Biochemist: The target is a beta-propeller repeat protein from Leptospira.

Target sequence: MAGQITQANGIASDSSGNIYLTGRASGNLDGQVLTGTQDLFVTKYDSGGNKQWTRLLGAAGISTTAYGVTSDGSGNLYTVGTTAGSLDGQTLTGTQDLFVVKYR

Starting binder: DLNRAILLFDLDEAGGEARPSSIENIDGVVEIRFDAPDPAFAARFRRLARRVFGLGEDDAEAVYDPETKQVVLRLRPDNQ

Predicted complex (target, then binder):
Amino acid sequence: MAGQITQANGIASDSSGNIYLTGRASGNLDGQVLTGTQDLFVTKYDSGGNKQWTRLLGAAGISTTAYGVTSDGSGNLYTVGTTAGSLDGQTLTGTQDLFVVKYR
Amino acid sequence: DLNRAILLFDLDEAGGEARPSSIENIDGVVEIRFDAPDPAFAARFRRLARRVFGLGEDDAEAVYDPETKQVVLRLRPDNQ
Repeated sequence: MAGQITQANGIASDSSGNIYLTGRASGNLDGQVLTGTQDLFVTKYDSGGNKQWTRLLGAAGISTTAYGVTSDGSGNLYTVGTTAGSLDGQTLTGTQDLFVVKYR
Repeated sequence: DLNRAILLFDLDEAGGEARPSSIENIDGVVEIRFDAPDPAFAARFRRLARRVFGLGEDDAEAVYDPETKQVVLRLRPDNQ
């Protein structure tokens, strides 16, 4: 597992005391399988510090990084960042794309 | 499991250094700021956010801030 990195770039809480971390991962994380060279991650902890879930998102051969996260108080979570290619089947022509990912 | 919706926007016109500069919840409104060299990005971001997130005209707005040269995207949660 040498050379694998998990880097948190953003943190947020909601009114229930849940904590959300986002960033980039270069290896599998919490049972989630890496797709790209680096995937964005989002991890939720409850108010007691117990990890609830983790999600990775990326694309083969592509580096994807989240830089910020927030909750809107209505059950939605937003993370923002950049990706070097297509994401979740959506393709743009640029060499680097901005994303906003909404999780519900 | 979580459902997700993804807005993607091409950075090549922004010179390659643009990225989200902040994301915050301000009194229930999600505010996202992007560095943007052209005010026209505001209308593009607004249309994409409404389409991709399924938000009405009152629930997704974007404006250009000429002082900071940023597009400010504001999303109001779907309270249905």

Every structure and binding effect here comes from computation, not measurement.

In the first trial, is L8E predicted to improve on the parent sequence?

Structural biologist: No, it is roughly equal, so the parent stays. On the binder's first strand, leucine lies against target L87, Q90 and F99. Glutamate hydrogen-bonds to target S86 and the L87 backbone but sits near negatively charged D97, so gains and costs may cancel.

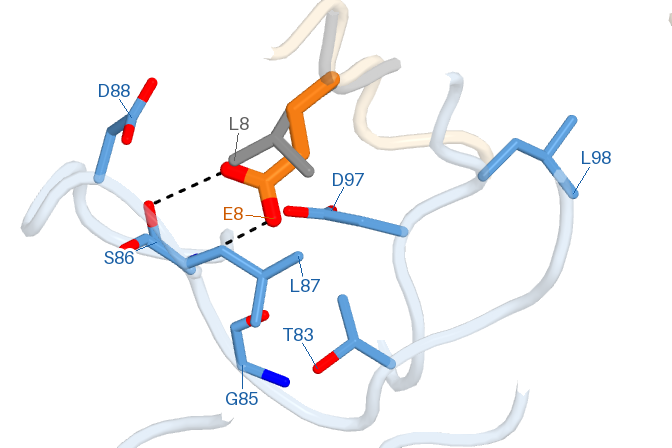
L8E near target S86, L87 and D97, with the old side chain gray, the new one orange and target residues blue. The close-ups each come from a single predicted structure, whose polar contacts are dashed; the text counts only contacts that most of the models share.

Biochemist: Does L2R outperform the parent in predicted binding?

Structural biologist: No, they perform alike, and leucine stays. Arginine gives up this loop position's contacts with target W53 and Y103, which suggests they contribute little.

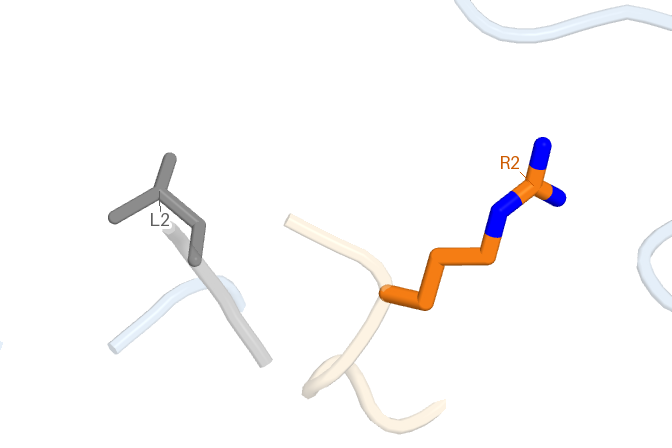
L2R, with the old binder overlaid on the new pose and no target residue close enough to draw.

Biochemist: Is N3S harmful or helpful to the modelled complex?

Structural biologist: Helpful, and it enters the parent sequence. Both residues pair the first strand with target R104 through backbone hydrogen bonding, so the local contacts don't explain the gain.

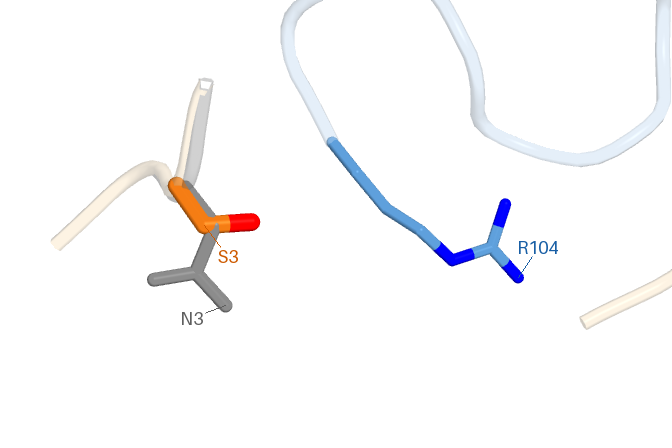
N3S beside target R104.

Biochemist: Is I32T expected to bind less or more avidly?

Structural biologist: Less avidly, so it is dropped. Isoleucine on the third strand covers target V80 and V100, while threonine only grazes V80. A smaller, polar side chain probably leaves this hydrophobic patch poorly filled.

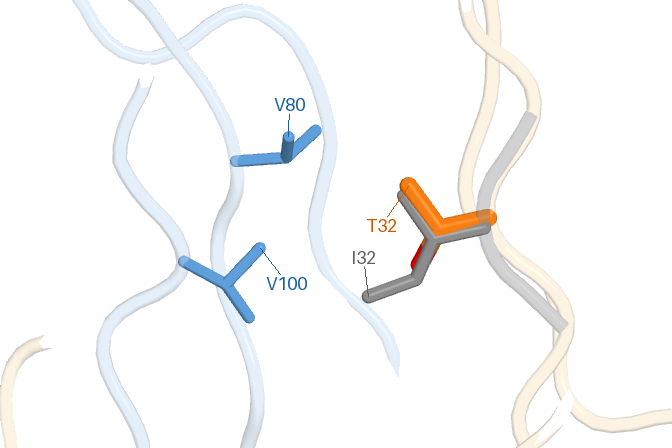
I32T with target V80 and V100.

Biochemist: How does A18I rate for predicted affinity?

Structural biologist: Positive, most likely, and it is kept. Either loop residue only brushes target L98. Elsewhere, binder F34 gains contact with target V100 and binder F53 with target Y78, so the benefit may be indirect.

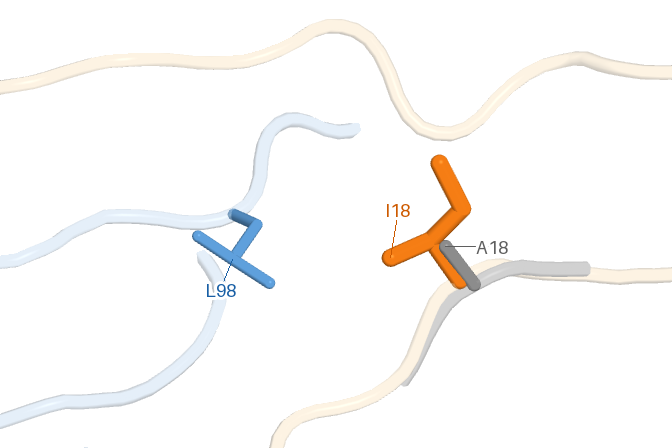
A18I near target L98.

Biochemist: Is L8F a predicted improvement on that new parent?

Structural biologist: No, a large step backward, and leucine stays. The ring keeps target Q90, D97 and F99 and adds T83 and L87, but binder I6 loses its backbone hydrogen bond to target Q90. The extra bulk may disturb the neighbouring strand positions.

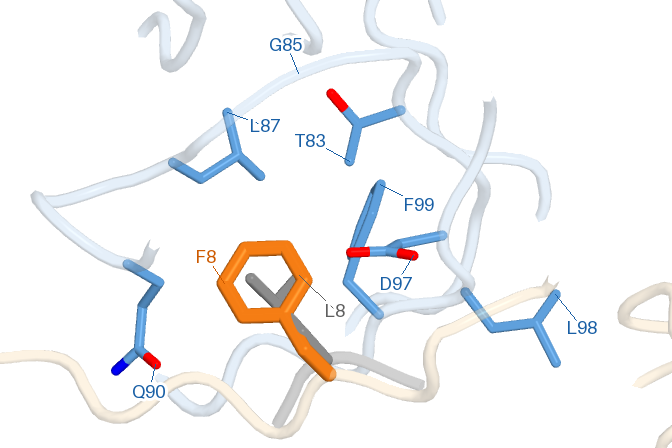
L8F among target T83, L87, Q90, D97 and F99.

Biochemist: Does D10L outperform the parent in the predictions?

Structural biologist: No, it underperforms badly and is discarded. Leucine removes a like charge near target D97 at the end of the first strand, yet no reliable bound arrangement emerges. In the starting design, aspartate hydrogen-bonds to target T93 and the G94 backbone, so its polarity may matter.

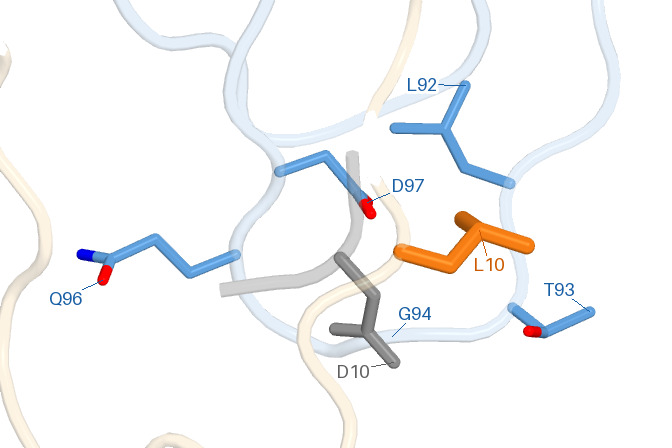
D10L near target T93, G94 and D97.

Biochemist: Is L7E+D10E predicted to harm or help the complex?

Structural biologist: To harm it greatly, so neither is kept. Binder L7 normally pairs with the backbone of target V100, and D10 lies near target D97. With both glutamates, the binder cannot be placed with confidence, and neither change can be blamed individually.

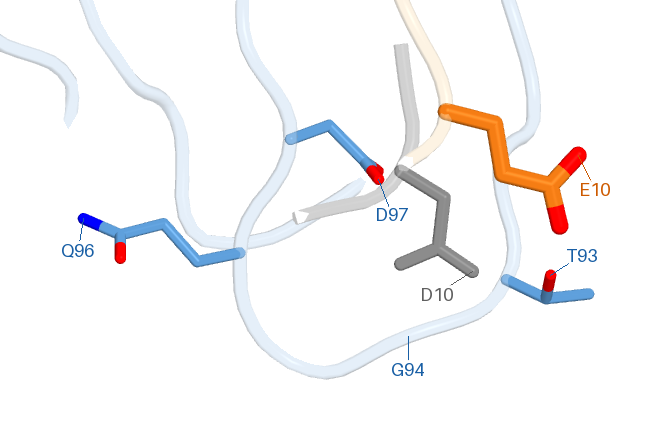
D10E near target T93, G94, Q96 and D97.

Biochemist: Should I23F bind less or more avidly in the model?

Structural biologist: Far less avidly, so the parent stands. Isoleucine on the second strand nestles against target G68, V69, T70, Y78 and V80. Phenylalanine yields no dependable pose, perhaps because its rigid ring cannot fit there.

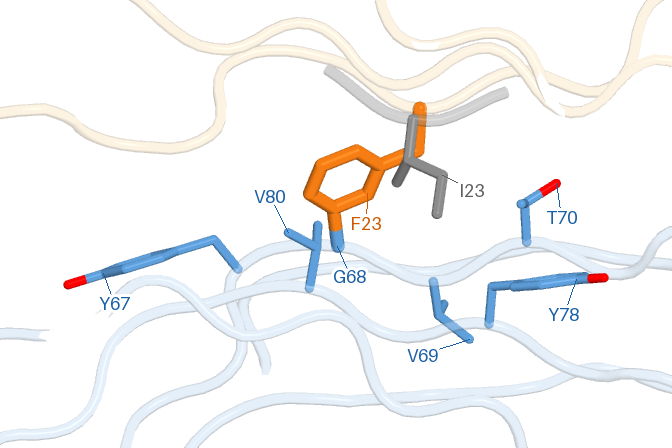
I23F with target G68, V69, T70, Y78 and V80.

Biochemist: Is F34M positive, negative or null for computed affinity?

Structural biologist: Negative, most likely, and it is set aside. Phenylalanine on the third strand spans target L98 and V100, whereas methionine reaches only L98. A flexible chain seems a poor substitute for the broad ring.

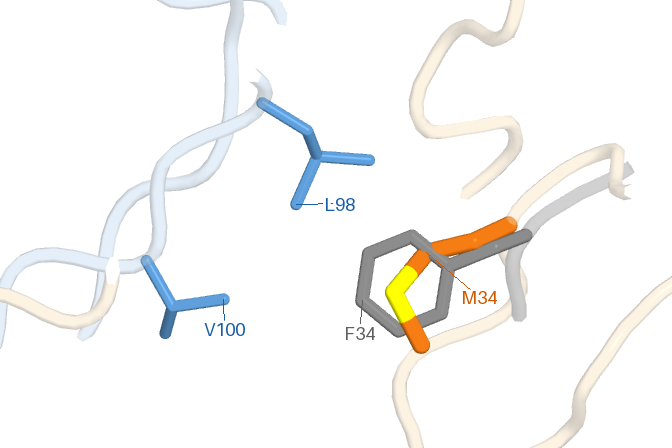
F34M with target L98 and V100.

Biochemist: Is A5I predicted to improve on the parent?

Structural biologist: No, a step backward, so alanine stays. Backbone pairing with target K102 survives, but binder F34 loses target V100 and binder F53 loses target Y78. A larger side chain on the first strand may displace those rings.

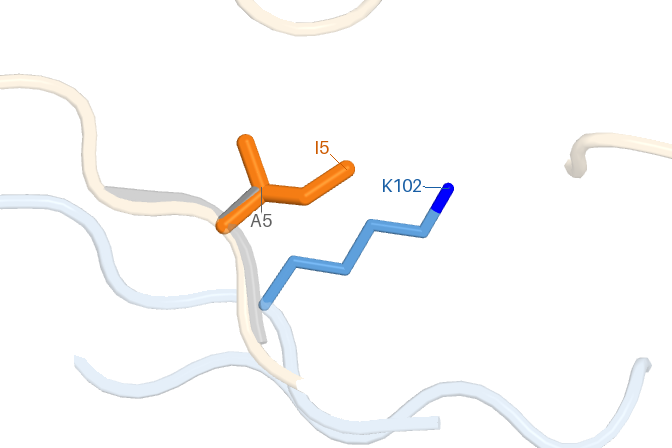
A5I beside target K102.

Biochemist: Does I6T+P20Y outperform the parent in modelled binding?

Structural biologist: Yes, and both enter the parent sequence. On the first strand, threonine keeps isoleucine's contacts with target L87, D88 and V101, trading a backbone hydrogen bond to Q90 for a hydrogen bond to D88. On the second strand, proline touches target V80, G81 and L98, while tyrosine lies against Y67 and V80. Either change could supply the gain.

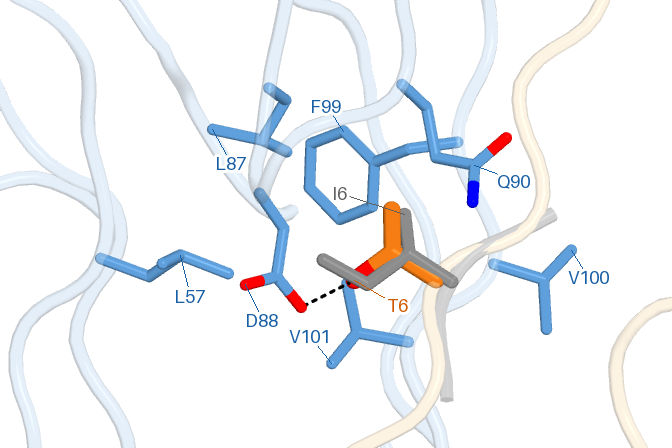
I6T among target L87, D88, Q90 and V101.

Biochemist: Is L8I+F34H harmful or helpful to the predicted complex?

Structural biologist: Very harmful, so both are dropped. Isoleucine exchanges target F99 for L92 and D97, and histidine still touches target L98. Binder L11 and D12 lose their hydrogen bonds to target Q96 and T95, respectively. This trial cannot separate the two changes.

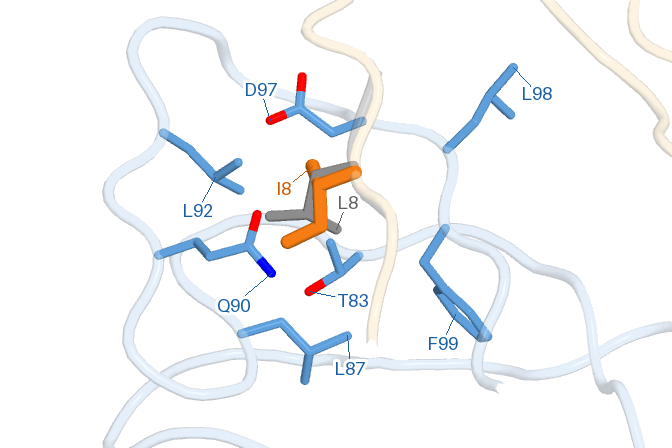
L8I with target L87, Q90, L92, D97 and F99.

Biochemist: Is F34H alone expected to bind less or more avidly?

Structural biologist: Far less avidly, and it is rejected. Contact with target L98 persists, but binder Y20 loses target V80 and binder F53 loses target Y78. A smaller, polar ring probably suits this hydrophobic surface poorly. That could account for the previous result, leaving L8I's effect unknown.

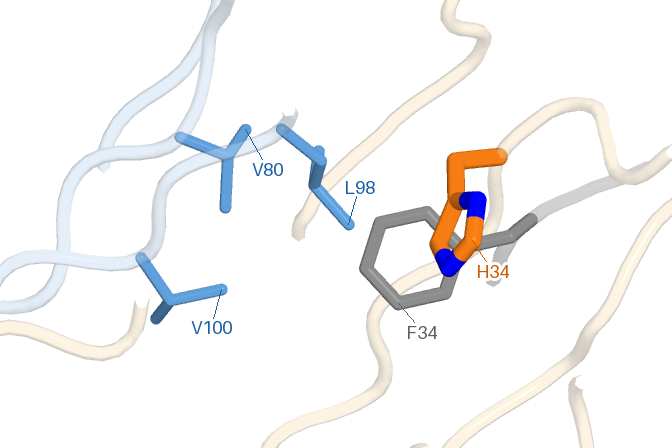
F34H with target V80, L98 and V100.

Biochemist: How does L7Y rate for predicted affinity?

Structural biologist: Strongly negative, most likely, so leucine stays. Tyrosine keeps the backbone pairing with target V100 and also presses against that residue. However, binder L11 and D12 lose hydrogen bonds to target Q96 and T95, so the ring may push the strand's end out of place.

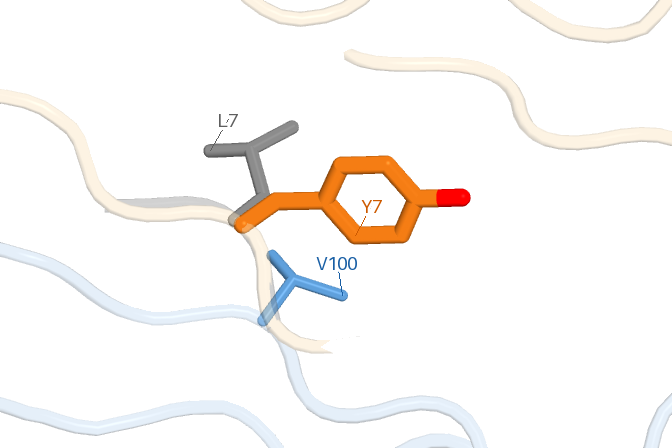
L7Y beside target V100.

Biochemist: Is F34Y+F45M a predicted improvement on the parent?

Structural biologist: No, roughly equal, and the parent stands. Tyrosine keeps the contact with target L98. On the helix, methionine loses L98 and only skims target V100, while binder F41 picks up L98. Tyrosine may preserve the broad ring that position 34 seems to prefer, though the changes could offset each other.

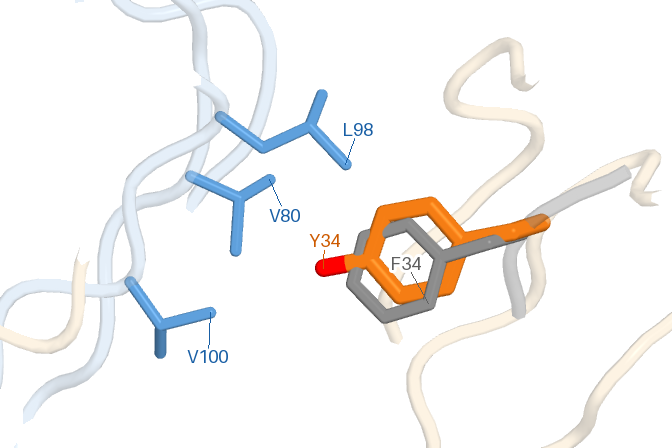
F34Y with target V80, L98 and V100.

Biochemist: Which design is best overall, and what does this target want?

Structural biologist: The best carries N3S+I6T+A18I+P20Y. It is predicted to bind far better than the starting binder, with a confidently modelled interface.

Its sequence: DLSRATLLFDLDEAGGEIRYSSIENIDGVVEIRFDAPDPAFAARFRRLARRVFGLGEDDAEAVYDPETKQVVLRLRPDNQ

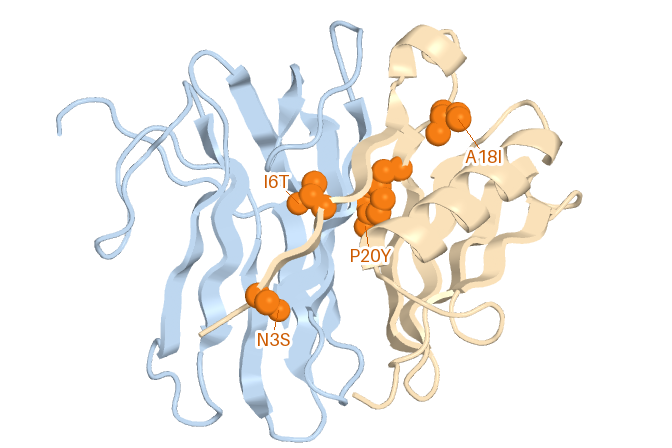
The whole final complex, with the target pale blue, the binder pale orange and side chains that differ from the start as orange spheres.

Structural biologist: The predictions favor a binder strand whose positions 3, 5, 7 and 9, followed by loop residue 11, pair with the target backbone from R104 to Q96. Along it, they prefer serine at 3, small alanine at 5, leucine at 7 and aspartate at 10. Position 8 accepts leucine or glutamate. Binder R4 forms a salt bridge with target D88 and binder D12 hydrogen-bonds to target T95, though neither is varied.

Around target Y78, V80, L98 and V100, they favor well-fitted hydrophobic side chains: isoleucine at binder 23 and 32, and a phenylalanine-like ring at 34. Isoleucine at 18 helps, as do threonine at 6 and tyrosine at 20 when taken together.

They argue against aromatic bulk at 7, 8 and 23, isoleucine at 5, leucine at 10, threonine at 32, and methionine or histidine at 34. Extra contacts at the changed residue do not ensure better predicted binding, especially when hydrogen bonds elsewhere are lost.